The binder covers a mixed surface on YopX, a protein from Planctomycetota, where a short helix and its neighbouring loops lie beside a group of strands. The surface is rich in arginine, with aromatic and aliphatic side chains among the charges. This is the target sequence, which may be one domain of the protein: MLQPPLPVYGCFPRWPEDGQDFIHPEDRVIVSRRIPSERVFRRDAFDGTYYHYRYGAVRFRLRPCLWLAVESDGIDIGDSVETVGVGMERELFVAEVYGMYFVRRKGCILYRLRRGETTIPNLYHRDSMRLLTEKTHLRPGEIDHPMPKSEGRGERIPGDIF

The starting design is a helical minibinder of 74 residues: NEFEEFLRFLFERDFEDYFEARRLLYSFLRKNNVSKEEVDEFYELIEEYAEKYGKEDIGDVFFDVLFRYLEELE

Folding the sequences together gives this model.
């Protein structure tokens, strides 16, 4: 028995010309839309022949092959986030995570956001966003997780961290 | 201009898959020694063309190519 591992994450920054043999025959077009790239994919399962990957609603299957493993920040494609201020034009807005990209020189994930049909041109760092969920109560004055104690313990305030 | 002519060529094509489109754009960037500053302009054009042609998928493919190209310039 293994603890259910968190999904593992990674990217395929390179793809060889003969890499087609690793792609499930039905998934060639889907893979070509996403790989090679620094997109951060989620690997969910192995079915005995193929690993199963996803990128939001997009799913595809690859035979075992190497990738660049990436550590998750707890945000996935499709999540709703609120920006926490960016530079001189401080647009505070709610958006959907549309893309996740690993920047190797920085060692971090940057996020591409979309509001409706409009893609936001900048990429956002995890620290520039606050995750919003339907299952988390985000009412003012409530702590979102462990102990909603009234005894004046500091409410968790998403940081004045960068 | 030359960037717009190339993008028009790519966005008007029907690709069976996008591996060739990726190679064509990457080759163009390398052949023309596109600078970091020019990539920012190119990115704006890609967003414009993706919307104009209703081809978000190929626009996303091209974004990936530019992103990688910028990483390699570092």
């Amino acid at each position: 028995m293994l603890q259910p591992p968190l999904p593992v994450y990674g990217c395929f920054p390179r793809w060889p010309e003969d890499g087609q043999d690793f792609i499930h025959p039905e998934d060639r077009v889907i893979v070509s839309r996403r790989i090679p790239s620094e997109r951060v994919f989620r690997r969910d399962a192995f079915d005995g022949t193929y690993y199963h990957y996803r990128y939001g609603a997009v799913r595809f299957r690859l035979r075992p092959c190497l990738w660049l493993a990436v550590e998750s920040d707890g945000i996935d494609i499709g999540d709703s986030v609120e920006t926490v201020g960016v530079g001189m034009e401080r647009e505070l807005f709610v958006a959907e995570v549309y893309g996740m990209y690993f920047v190797r020189r920085k060692g971090c994930i940057l996020y591409r956001l979309r509001r409706g049909e409009t893609t936001i041109p900048n990429l956002y760092h995890r620290d520039s966003m606050r995750l919003l969920t339907e299952k988390t109560h985000l009412r003012p004055g409530e702590i979102d997780h462990p102990m909603p104690k009234s005894e004046g313990r500091g409410e968790r305030i998403p940081g004045d961290i960068f | 201009n030359e960037f717009e002519e190339f993008l028009r060529f790519l966005f008007e094509r029907d690709f069976e898959d996008y591996f060739e489109a990726r190679r064509l754009l990457y080759s163009f960037l390398r052949k023309n020694n596109v600078s970091k500053e020019e990539v920012d302009e190119f990115y704006e054009l890609i967003e414009e063309y993706a919307e104009k042609y209703g081809k978000e998928d190929i626009g996303d493919v091209f974004f990936d190519v530019l992103f990688r190209y910028l990483e390699e310039l570092e």

Every structure and every effect on binding described here is computed, and nothing has been measured.

At the start, the binder's second helix presents Tyr18, Phe19 and Arg22 to the target, mainly around its Ser32. The fourth helix lays Phe63 and Phe67 against target Tyr101, while its Asp57 and Asp64 form salt bridges with target Arg33 and Arg39. From the third helix, Tyr43 makes a hydrogen bond to target Arg112.

The first candidate carries E71Q and ranks better than the starting design. Binder Glu71, late in the fourth helix, only grazes target Val103, Arg104 and Arg105. Gln71 forms hydrogen bonds with the backbone of target Phe102 and Arg104, and lies against target Glu38 and Phe162. An amide can donate hydrogen bonds as well as accept them, and it avoids charge repulsion from target Glu38, which may be why it settles in. Nearby, binder Phe63 gains contact with target Ile157. The edit is carried forward.

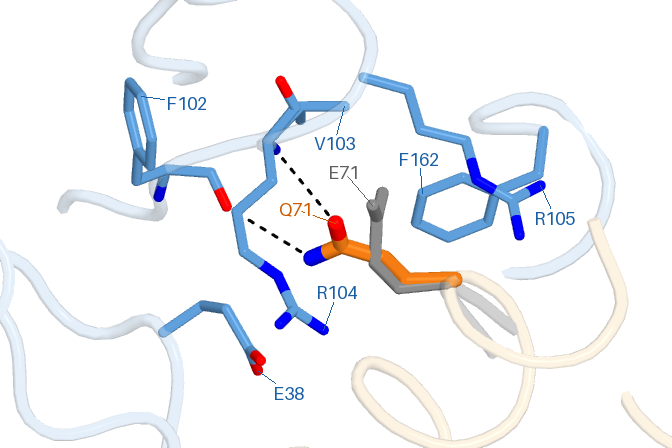
Close-up of E71Q with the old side chain in gray, the new one in orange and the target's residues in blue, among them Glu38, Phe102, Arg104 and Phe162. In every panel, a dashed line is a polar contact in that particular model; some don't hold up in repeat predictions, and the text doesn't count them.

With Y18R, computed binding goes down sharply from the best design so far. Binder Tyr18, in the second helix, rests against target Ser32 and Arg33 and makes a backbone hydrogen bond with that serine. The arginine version cannot be placed reliably on the target, so there are no new contacts to read. A positive charge beside target Arg33 is a plausible problem, as is the loss of the ring.

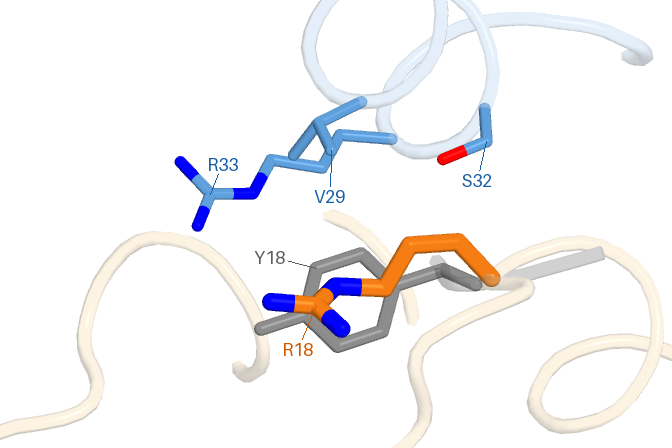
Y18R, shown with target Val29, Ser32 and Arg33.

F19L is predicted to be very harmful. Binder Phe19 sits against target Trp15, Ile23, Val31 and Ser32, a largely nonpolar patch, and with leucine the complex has no dependable arrangement. Leucine is also hydrophobic, but it is smaller and lacks a flat face, so it probably fills this patch poorly.

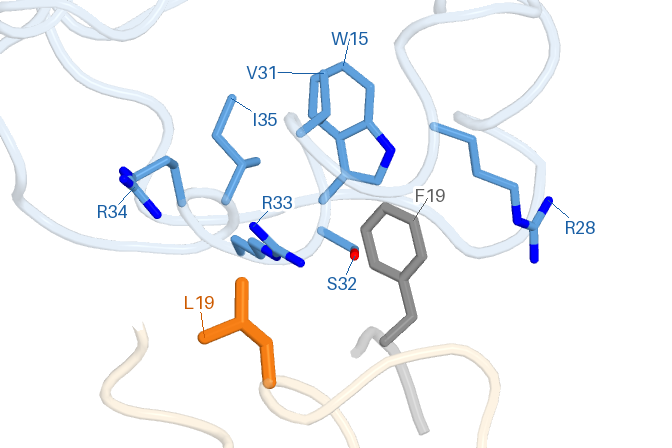
F19L laid onto the earlier design's pose, near target Trp15, Val31, Ser32 and Ile35.

The candidate with R22A ranks far worse. From the second helix, binder Arg22 forms hydrogen bonds with the backbone of target Ser32, Arg33, Ile35 and Pro36. A guanidinium group is well suited to the carbonyls exposed where a helix runs out into a loop. Alanine offers neither the reach nor the donors, which likely explains why no trustworthy binding position emerges.

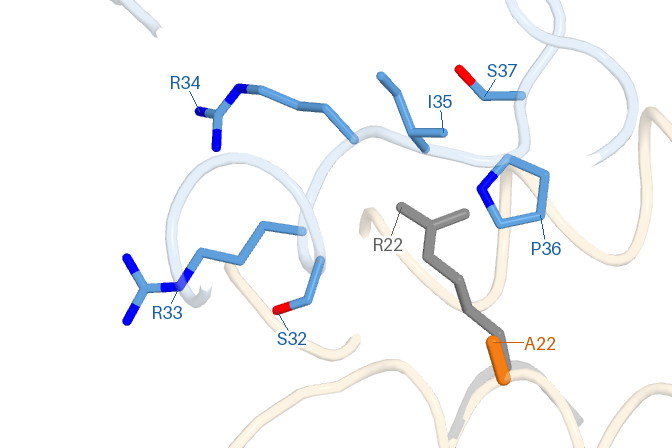
R22A beside the stretch of target from Ser32 to Ser37.

Y43F is expected to hurt a great deal. In the best design so far, binder Tyr43 touches target Ile157, and with phenylalanine the binder's placement becomes uncertain. Only a hydroxyl is removed, and the starting hydrogen bond to target Arg112 is already absent at this stage. The contacts do not explain so large an effect.

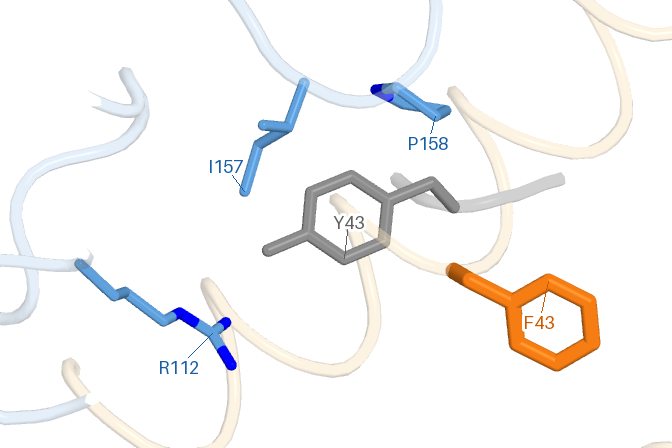
Y43F overlaid on the earlier design's pose, with target Arg112, Ile157 and Pro158.

Computed binding goes down with V39G, in the binder's third helix. Neither the valine nor the glycine keeps a lasting contact with the target. Elsewhere, binder Phe67 and Leu70 lose touch with target Ile161 and Phe162 respectively, and the salt bridge to target Arg33 passes from binder Asp57 to Asp60. The effect is probably indirect, since glycine tends to loosen a helix and leaves no side chain to support the fold.

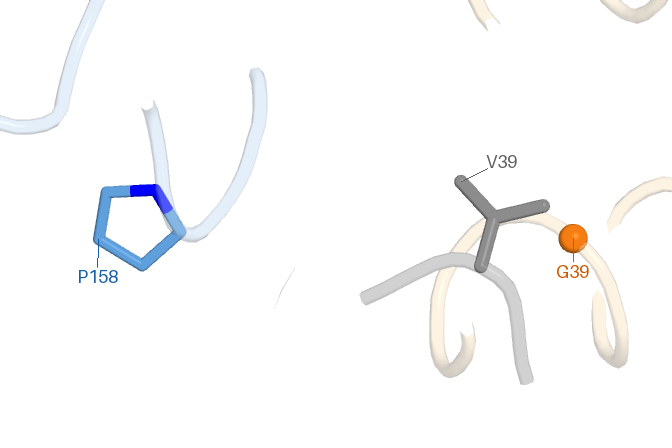
V39G, drawn with target Pro158.

The next candidate, Y18N, ranks far below the best design so far. Binder Asn18 still meets target Arg33, but the tyrosine's contact and backbone hydrogen bond with target Ser32 are gone. The binder moves on the surface, and its Asp17 leaves target Arg28 and Val29. A short polar side chain seems unable to cover what the ring covers.

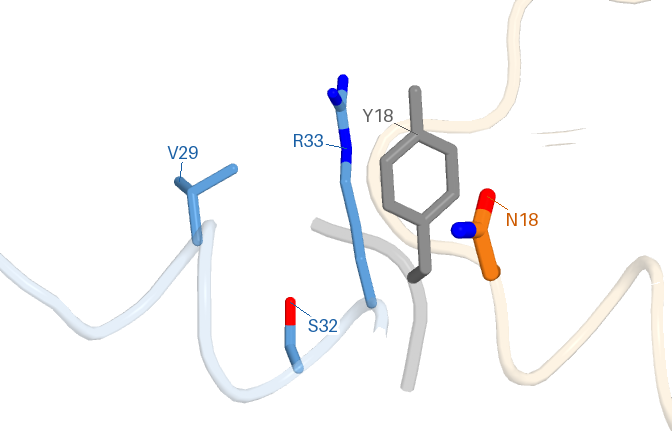
Y18N next to target Val29, Ser32 and Arg33.

At the same position, Y18Q is predicted to be harmful. The longer glutamine reaches both target Ser32 and Arg33, though without the backbone hydrogen bond, and binder Asp17 again loses its partners. A new salt bridge from binder Glu47 to target Arg112 does not make up the difference. With arginine, asparagine and glutamine all ranking below tyrosine, the shared cause may be the loss of a broad aromatic face.

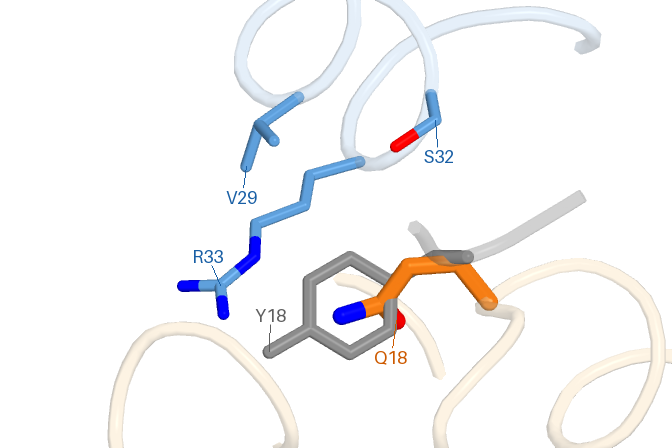
Y18Q in the setting of target Val29, Ser32 and Arg33.

F19W sends computed binding up. Binder Trp19 keeps the phenylalanine's contacts with target Trp15 and Ser32, gives up target Ile23 and Val31, and reaches target Pro36. The binder repositions, and its Asp60 and Arg68 gain salt bridges with target Arg33 and Glu38 respectively. Taken with the leucine result, this suggests that the patch favors a large aromatic ring. Binder Asp17 loses target Arg28 and Val29 here too, so those contacts appear dispensable. The best design so far now carries E71Q and F19W.

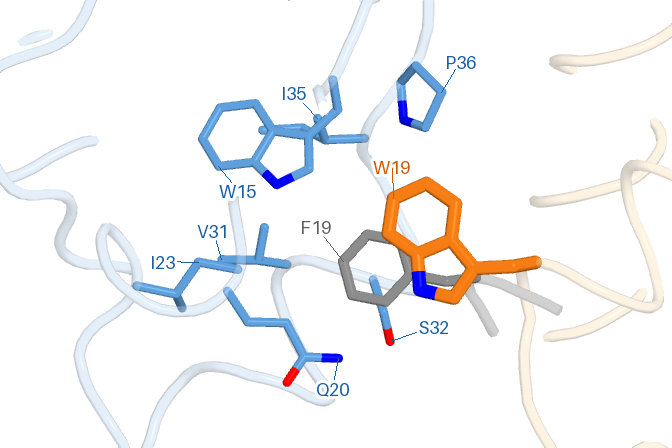
F19W among target Trp15, Ile23, Val31, Ser32 and Pro36.

R68Y is expected to hurt. Binder Arg68, in the fourth helix, forms a salt bridge with target Glu38 and a hydrogen bond with the backbone of target Pro13, although it sits close to the like charges of target Arg14 and Arg104. Tyrosine removes that repulsion but keeps only a simple contact with target Glu38. The arginine's polar bonds seem to be worth more than its positive neighbours cost.

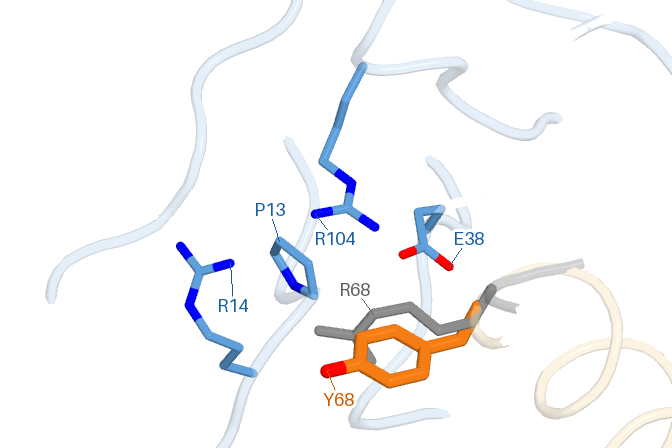
R68Y with target Pro13, Arg14, Glu38 and Arg104.

The Q71D candidate ranks worse. In the best design so far, binder Gln71 touches target Val103 and makes a hydrogen bond to the backbone of target Arg104. Aspartate loses both and lies against target Arg105. Both acids seen at this position rank below glutamine despite the nearby arginines, which suggests that bonding to the backbone matters more here than opposite charge.

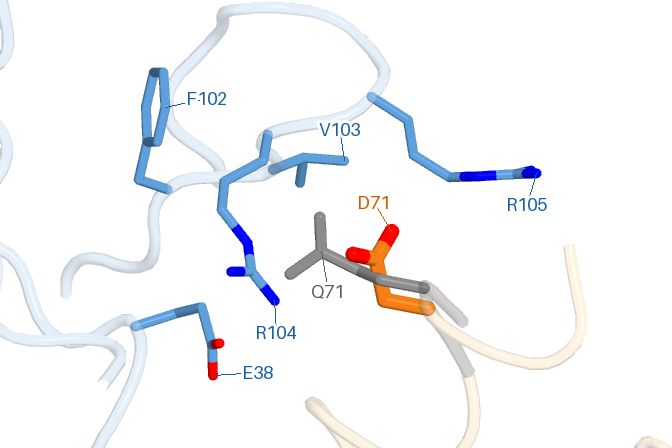
Q71D alongside target Glu38, Val103, Arg104 and Arg105.

For F63M, computed binding goes down steeply. Binder Phe63 lies against target Tyr101 and Arg112 on the strands, whereas methionine holds no persistent contact and the binder slips to a different position. A rigid ring can present its face to both an aromatic neighbour and an arginine, and a flexible chain is probably a poor substitute.

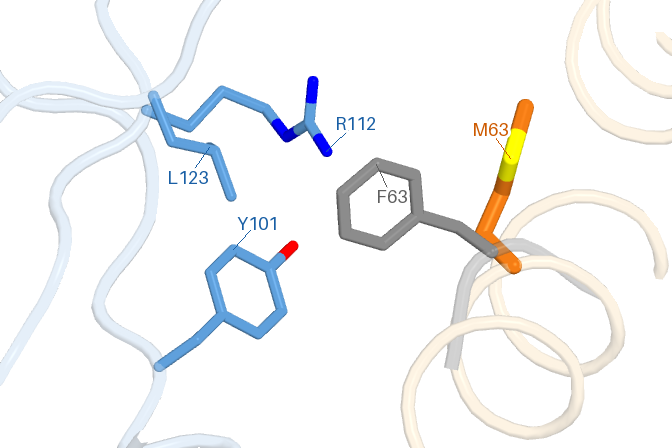
F63M, shown against target Tyr101, Arg112 and Leu123.

L70I is predicted to be harmful. Neither side chain at this position of the fourth helix touches the target consistently in this comparison. Binder Gln71 next door loses target Val103 and binder Trp19 loses target Pro36, while binder Asp57 gains a salt bridge with target Arg33. Isoleucine branches close to the backbone and may disturb the helix, but the contacts give no direct explanation.

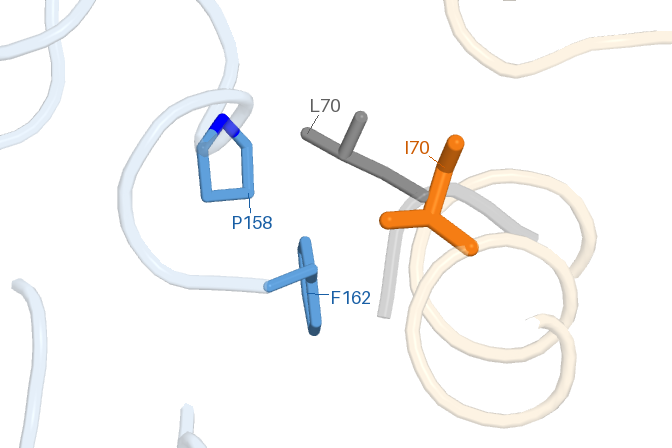
L70I near target Pro158 and Phe162.

The candidate with Y43V ranks better. By this stage binder Tyr43 has no stable contact with the target, whereas valine nestles against target Arg156 and Ile157. One helical turn away, binder Asp40 gains a hydrogen bond to the backbone of target Arg156, even though this brings it close to the like charge of target Glu155. The compact side chain may let this target loop approach the third helix, which neither aromatic ring would allow. Some contacts are lost, including the salt bridge from binder Asp60 to target Arg33. Y43V joins E71Q and F19W in the best design so far.

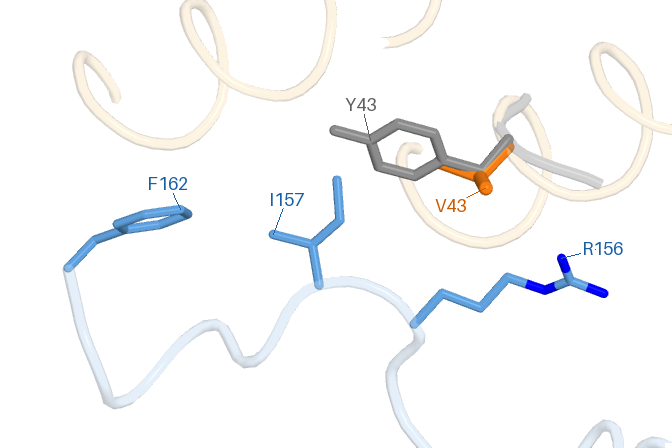
Y43V with target Arg156, Ile157 and Phe162.

F67V is expected to hurt severely. Binder Phe67 is surrounded by target Glu38, Tyr101, Phe102, Leu110, Leu123, Ile157 and Phe162, and valine retains only target Tyr101. The smaller side chain presumably leaves this mostly hydrophobic pocket underfilled. Binder Asp40 also loses its hold on target Glu155 and Arg156.

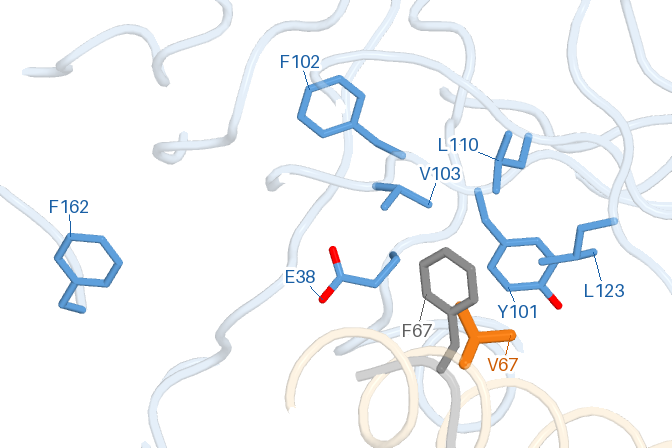
F67V amid target Tyr101, Phe102, Leu110, Leu123 and Phe162.

V39N ranks far worse than the best design so far. Binder Val39 now just brushes target Ile157, and asparagine makes no lasting contact. Binder Asp40 parts from target Glu155, and binder Trp19 from target Pro36. So faint a lost contact hardly accounts for the drop. Like glycine, asparagine is less hydrophobic than valine and a weak helix former, so both edits may undermine the third helix.

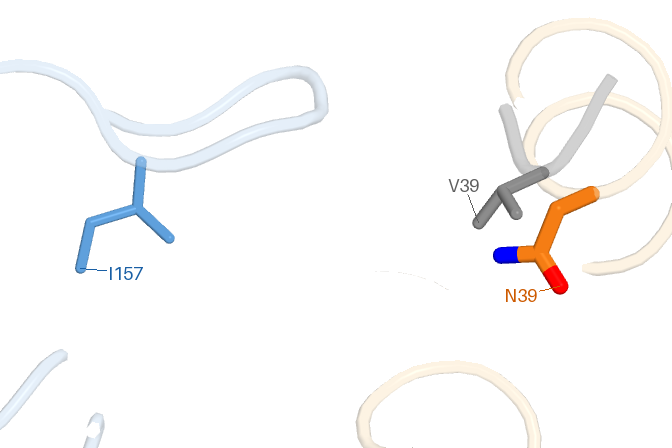
V39N beside target Ile157.

With E44K, computed binding goes down a long way. Binder Glu44, in the third helix, lies against target Arg156, and lysine loses this contact. The backbone hydrogen bond from binder Asp40 to the same arginine disappears as well. Reversing the charge probably pushes that target loop away.

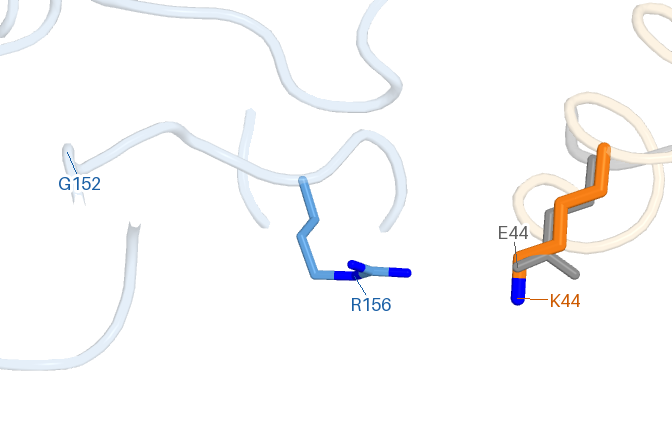
E44K, drawn with target Gly152 and Arg156.

The best design overall carries F19W, Y43V and E71Q. It ranks far better than the start, and its interface is predicted with confidence. Its sequence is: NEFEEFLRFLFERDFEDYWEARRLLYSFLRKNNVSKEEVDEFVELIEEYAEKYGKEDIGDVFFDVLFRYLQELE

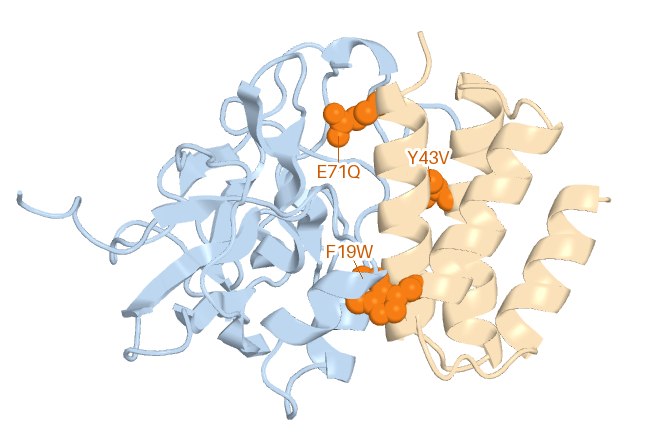
The whole final complex, with the target in pale blue, the binder in pale orange and the side chains that differ from the start as orange spheres.

On the binder's second helix, the predictions favor tyrosine at 18 against target Ser32 and Arg33, a large aromatic at 19 between target Trp15 and Pro36, and arginine at 22 to bond with the target backbone. On the fourth helix, they favor phenylalanine at 63 and 67 over the hydrophobic area around target Tyr101, arginine at 68 beside target Pro13 and Glu38, leucine at 70, and glutamine at 71 for the backbone of target Phe102 and Arg104. On the third helix, they favor valine at 39 and 43 and glutamate at 44, near target Arg156 and Ile157. Binder Glu47, Glu56, Asp57, Asp60 and Asp64 pair with target arginines in the final model, although no edit tests them.

The predictions argue against replacing the rings at binder positions 18, 19, 63 and 67 with nonaromatic side chains, or removing the arginines at 22 and 68. They also disfavor an aromatic at 43, an acid at 71, a positive charge at 44, and glycine or asparagine at 39.